The starting design is a helical minibinder of 91 residues, and its target is a bacterial GAF domain-containing protein.

Target sequence: MISLSPTSITSRLPLGDFRARCQALCEALRTAHPQYDWIGLYWVDGDHLVLGPWTGDEPTEHTRIPIAQGICGAAVREDQTIIVDDVHSDPRYLSCFVSTRSEIVVPIYADGLVIGEIDIDGKNVKDFDASDQKFLEAIAEFIGREWPGRW

Starting design: DDDDDDDDEAARQIRRRYIRAIRRIYRQFKKAKNRKQRRKAIRRMARFIERIRNLFKNHSKYPRISRILFRIALKVLKEMLREDDLEDLLQ

The binder's second helix lies across the target, with Gln13 against target Arg77, Arg17 on Val76 and Val114, and Arg20 and Arg24 reaching Asp79. From the third helix, Arg44, Arg47 and Arg51 form salt bridges with target Asp111, while binder Tyr18, Ala21 and Phe48 surround target Leu113. In a binder loop, His59 hydrogen-bonds to target Asp45 and Gly46.

All structures and binding effects here are computed, not measured, and may be mistaken. Each trial mutates the parent, meaning the best design so far.

## Trial 1: position 13

Problem: What does lysine in place of Gln13 do?

Solution: Computed binding goes down sharply. The glutamine rests against target Arg77, whereas the lysine variant cannot be placed reliably on the target. A positive charge beside that arginine is probably unwelcome.

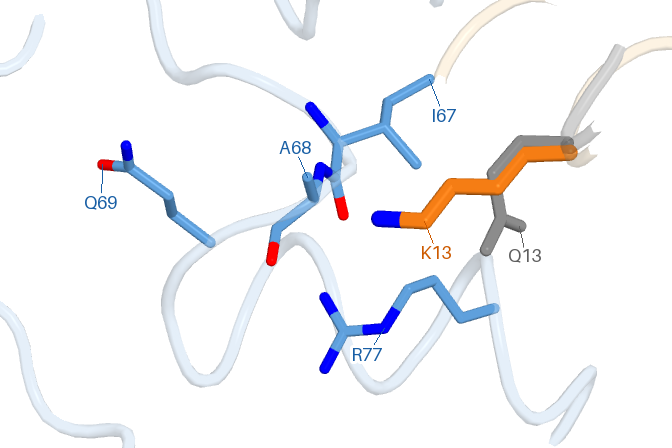
Lysine in place of Gln13, overlaid on the parent's pose near target Ile67, Ala68, Gln69 and Arg77, with the old side chain gray, the new one orange and target residues blue. In every panel, a dashed line is a polar contact in that particular model; the text goes by what most predictions agree on, which may be fewer bonds.

## Trial 2: position 17

Problem: How does asparagine in place of Arg17 fare?

Solution: It is predicted to be tolerated, with no gain. Arg17 hydrogen-bonds to the backbone of target Gly46 and lies on Val76 and Val114. Asn17 instead bonds to the Ala32 backbone and touches Pro34. The binder has changed pose, so this does not show that asparagine suits the original site. The parent stays.

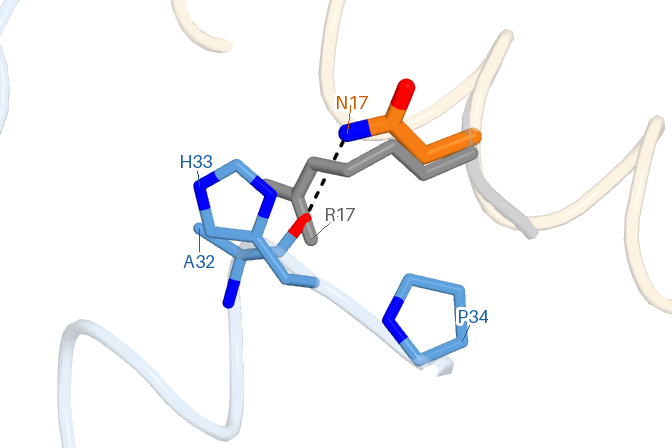
Asparagine in place of Arg17 near target Ala32, His33 and Pro34, with the parent overlaid on the new pose.

## Trial 3: position 20

Problem: What follows from lysine in place of Arg20?

Solution: The mutation is expected to reduce affinity. Arg20 donates a hydrogen bond to the backbone of target Arg77 and leans on Asp79; with lysine, no dependable pose emerges. Since the charge is unchanged, arginine's reach and broad guanidinium group may be what matters.

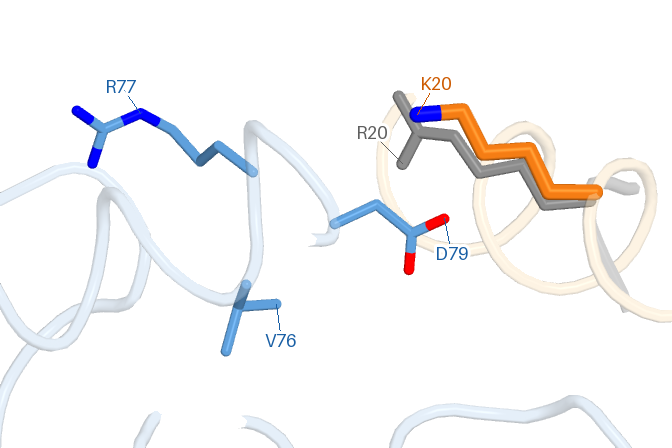
Lysine in place of Arg20, with target Val76, Arg77 and Asp79.

## Trial 4: position 14

Problem: What is the effect of methionine in place of Ile14?

Solution: Computed binding holds level. The isoleucine only grazes target Gly46, and methionine makes no lasting contact, so there seems little to lose or gain. The parent is kept.

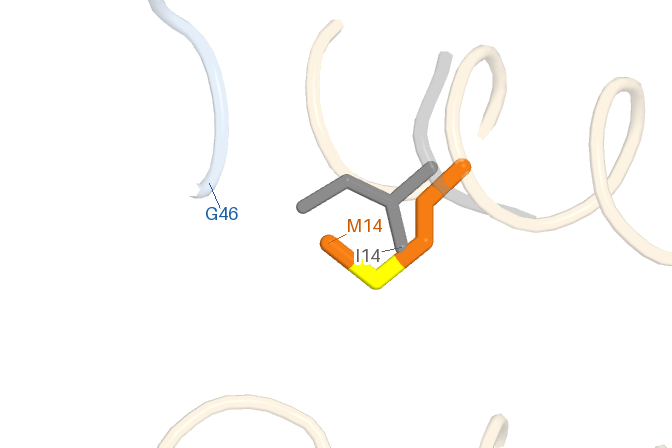
Methionine in place of Ile14, with target Gly46.

## Trial 5: position 13

Problem: How does leucine in place of Gln13 compare?

Solution: It is expected to enhance affinity. Leucine keeps the contact with target Arg77 and adds Ile67 and Ala68, which suggests that this patch prefers a nonpolar side chain. Binder Arg17 also shifts, trading its backbone hydrogen bond from target Gly46 to Val114 and gaining contact with Val44 and Leu113. The Leu13 design becomes the parent.

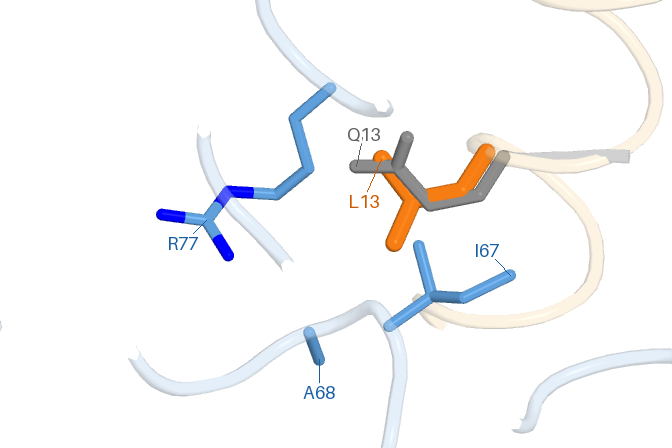
Leucine in place of Gln13, with target Ile67, Ala68 and Arg77.

## Trial 6: position 44

Problem: What happens with lysine in place of Arg44?

Solution: The change is predicted to be neutral. Lysine still touches target Asp111 but loses the salt bridge. Binder Arg47 and Arg51 pair with the same aspartate, which may make a third bridge dispensable. The parent retains Arg44.

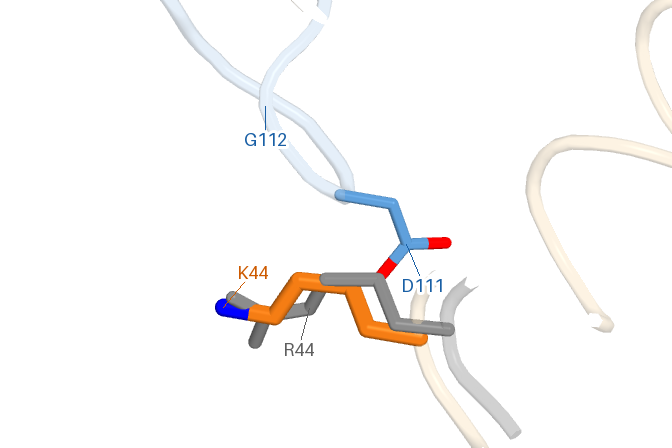
Lysine in place of Arg44, with target Asp111 and Gly112.

## Trial 7: position 17

Problem: What does leucine in place of Arg17 bring?

Solution: Computed binding goes down. Arginine lies along target Val44, Leu113 and Val114 and hydrogen-bonds to the Val114 backbone. Leucine touches only Val76 and Val114 and cannot make that bond. Binder Leu13 also loses target Ala68, although Arg20 gains a salt bridge to Asp79. In this pose, the site appears to reward a long side chain with a polar tip.

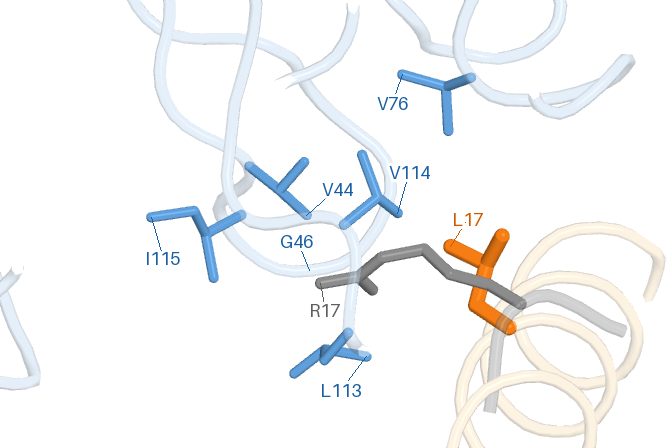
Leucine in place of Arg17, with target Val44, Gly46, Val76, Leu113, Val114 and Ile115.

## Trial 8: positions 9, 18 and 48

Problem: What comes of combining methionine in place of Glu9, asparagine in place of Tyr18 and leucine in place of Phe48?

Solution: The set is predicted to be severely damaging. In the parent, Glu9 brushes target Ala68 and both aromatic rings rest on Leu113; the variant finds no trustworthy pose. Stripping nonpolar cover from Leu113 is a plausible cause, but no single mutation can be blamed.

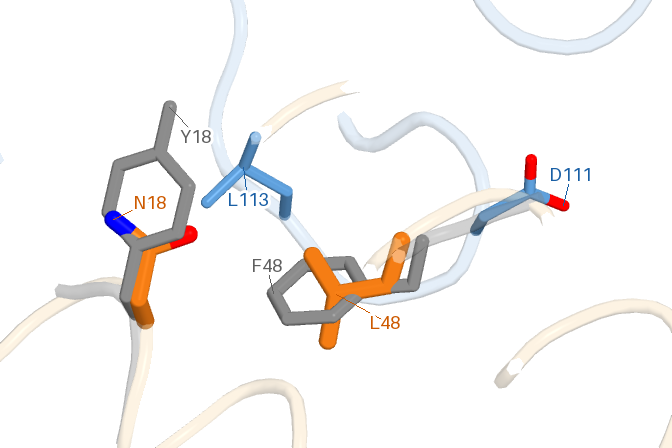
Leucine in place of Phe48 and asparagine in place of Tyr18, overlaid on the parent's pose with target Asp111 and Leu113.

## Trial 9: positions 25, 44 and 48

Problem: What about valine in place of Ile25, lysine in place of Arg44 and leucine in place of Phe48 together?

Solution: Computed binding goes up substantially, and all three mutations pass into the new parent. Where Ile25 presses on target Asp111, valine only skims Asp111 and Gly112. Lys44 touches Asp111 without a salt bridge, Leu48 takes over the contact with Leu113, and binder Arg17 loses its packing against target Val114.

These contacts do not explain the gain, though smaller side chains might let the helices settle better. Lys44 was neutral alone and the other two are never tested singly, so the credit belongs to the set.

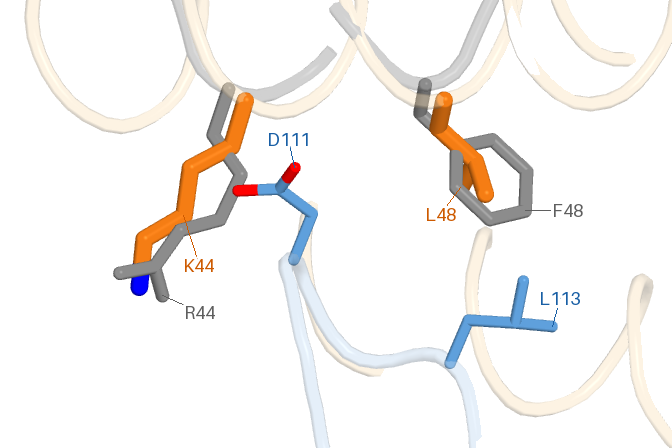
Leucine in place of Phe48 and lysine in place of Arg44, with target Asp111 and Leu113.

## Trial 10: position 30

Problem: What results from methionine in place of Lys30?

Solution: Expected affinity is essentially unchanged. Neither side chain has a persistent contact with the target, which probably explains the indifference. Lys30 remains.

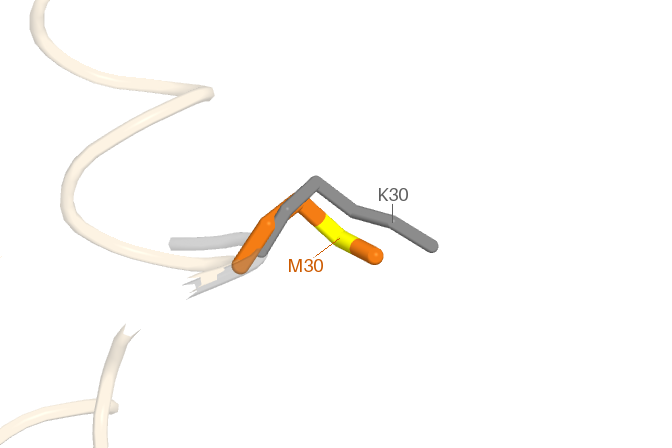
Methionine in place of Lys30, with no target residue near enough to draw.

## Trial 11: position 24

Problem: How does the design respond to valine in place of Arg24?

Solution: This is expected to reduce affinity greatly. Arg24 forms a salt bridge with target Asp79, lies against Tyr109 and Gly112, and hydrogen-bonds to the Gly112 backbone. Valine, short and nonpolar, keeps only a contact with Gly112.

Binder Arg20 picks up a bridge to Asp79 but gives up its bond to the Arg77 backbone. Binder Arg17 regains packing on Val114, while Leu13 and Arg47 lose packing on Ala68 and Asp111, respectively. The rearrangement apparently cannot replace what one arginine does.

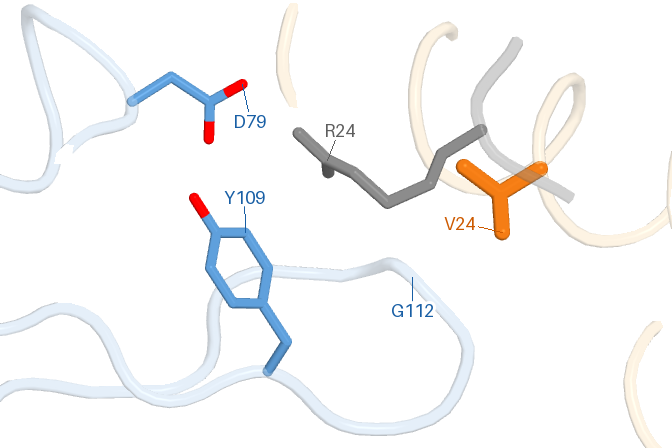
Valine in place of Arg24, with target Asp79, Tyr109 and Gly112.

## Trial 12: positions 20, 24 and 62

Problem: What is the outcome of serine in place of Arg20, methionine in place of Arg24 and leucine in place of Tyr62?

Solution: Computed binding goes down steeply. The mutations remove both arginines facing target Asp79, along with the hydroxyl through which Tyr62 bonds to Asp47, and the pose becomes uncertain. That agrees with the earlier losses at positions 20 and 24, though the three effects cannot be separated.

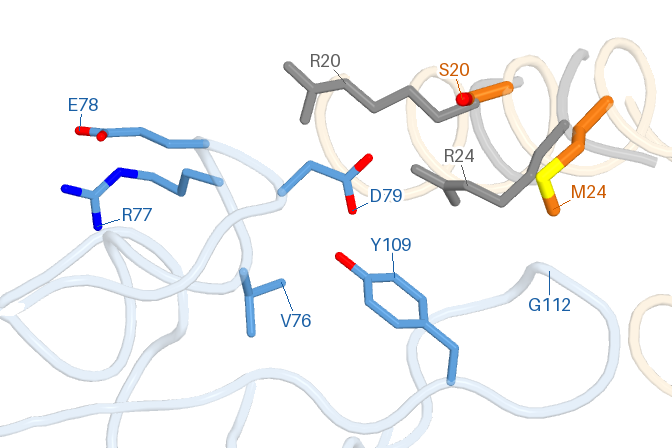
Methionine in place of Arg24 and serine in place of Arg20, with target Val76, Arg77, Glu78, Asp79, Tyr109 and Gly112.

## Trial 13: position 21

Problem: What does leucine in place of Ala21 do?

Solution: It is predicted to be highly damaging. Alanine's methyl group sits against target Gly112 and Leu113, and the leucine variant has no well-defined placement. The helix probably passes too close to the target here to admit a bulky side chain.

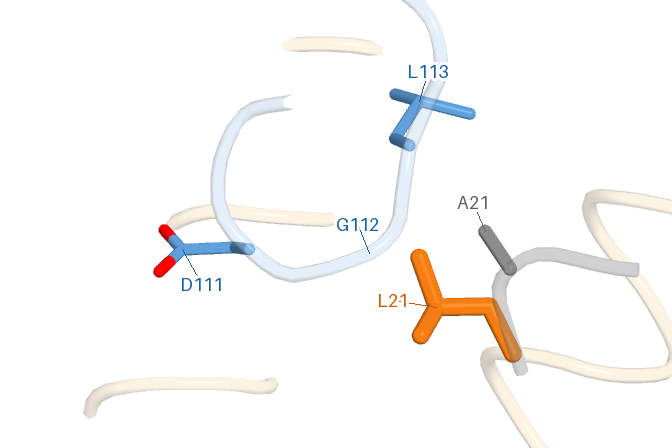
Leucine in place of Ala21, with target Asp111, Gly112 and Leu113.

## Trial 14: position 13

Problem: How does isoleucine in place of Leu13 fare?

Solution: The mutation is predicted to be advantageous, and Ile13 is carried forward. Both isomers contact target Ile67, Ala68 and Arg77. Elsewhere, binder Tyr62 gains packing on target Asp47 as Ala10 loses it, and binder Arg16 drops a hydrogen bond to the Arg77 backbone. The contacts offer no clear explanation, though branching nearer the backbone may fit the patch better.

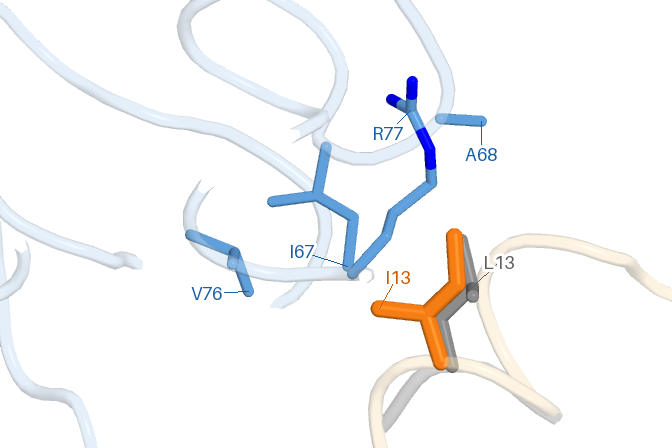
Isoleucine in place of Leu13, with target Ile67, Ala68, Val76 and Arg77.

## Trial 15: position 13

Problem: What follows from serine in place of Ile13?

Solution: Computed binding goes down by a wide margin. Serine scarcely reaches target Ile67 and leaves Ala68 and Arg77. Binder Glu9 and Ile14 lose their contacts with target Ala68 and Asp47, while Ala10 returns to Asp47. Binder Arg17 slides off Val44 toward Gly46 and Val114. Nonpolar bulk at position 13 seems to hold this end of the helix in place.

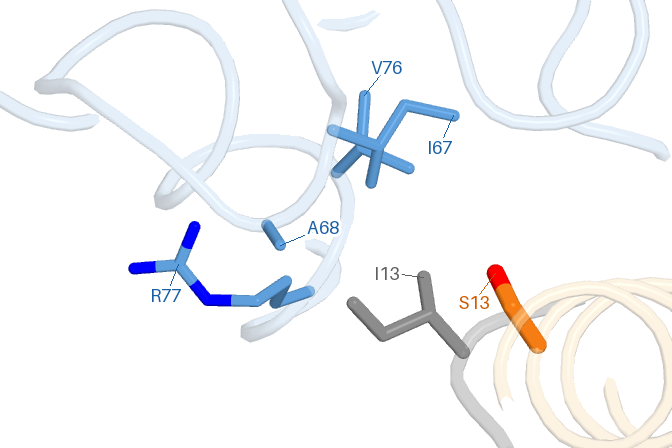
Serine in place of Ile13, with target Ile67, Ala68, Val76 and Arg77.

## Trial 16: position 71

Problem: What is the effect of lysine in place of Arg71?

Solution: It is predicted to be tolerated, without benefit. This position in the fourth helix makes no sustained target contact with either residue, and the charge is preserved. The parent stands.

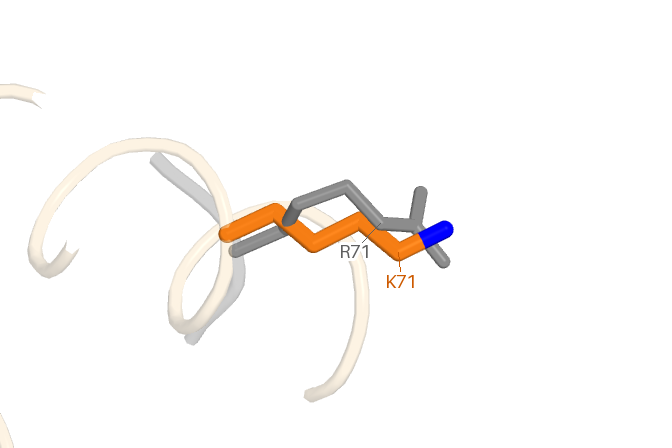
Lysine in place of Arg71, with no target residue close enough to draw.

## The final design

The best design overall comes from trial 14 and differs from the start by Ile13, Val25, Lys44 and Leu48. Its interface is modelled with confidence, and its computed binding is far better than that of the starting design.

Final design: DDDDDDDDEAARIIRRRYIRAIRRVYRQFKKAKNRKQRRKAIRKMARLIERIRNLFKNHSKYPRISRILFRIALKVLKEMLREDDLEDLLQ

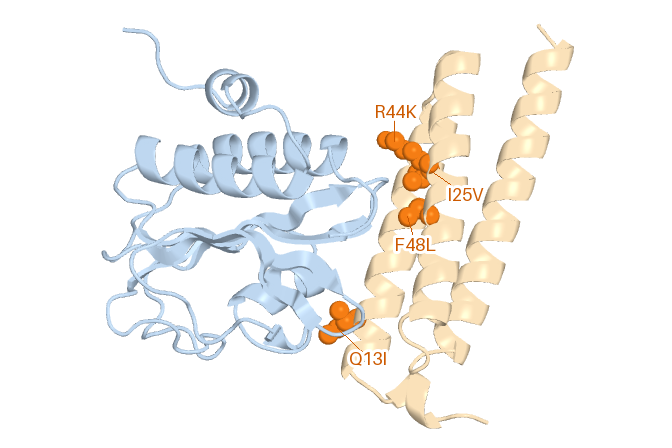
The final complex, with the target pale blue, the binder pale orange and the side chains that differ from the start as orange spheres.

## What this target wants

The predictions favor a branched nonpolar residue at binder position 13, best of all isoleucine, against target Ile67, Ala68 and Arg77. Along the same helix, they favor arginines that reach the target backbone: Arg17 to Val114, Arg20 to Arg77, and Arg24 to Gly112, with Arg24 also bridging to Asp79. Position 21 appears to need a small side chain.

In the final model, binder Tyr18 and Leu48 cover target Leu113, and Arg47 and Arg51 pair with Asp111. Val25, Lys44 and Leu48 are favored as a group. Binder His59, Lys61 and Tyr62 add polar contacts to target Asp45, Gly46 and Asp47, although none is tested alone.

The predictions argue against lysine or serine at position 13, leucine at 17 or 21, lysine at 20 and valine at 24. The mutations tried at the peripheral positions 14, 30 and 71 make little computed difference.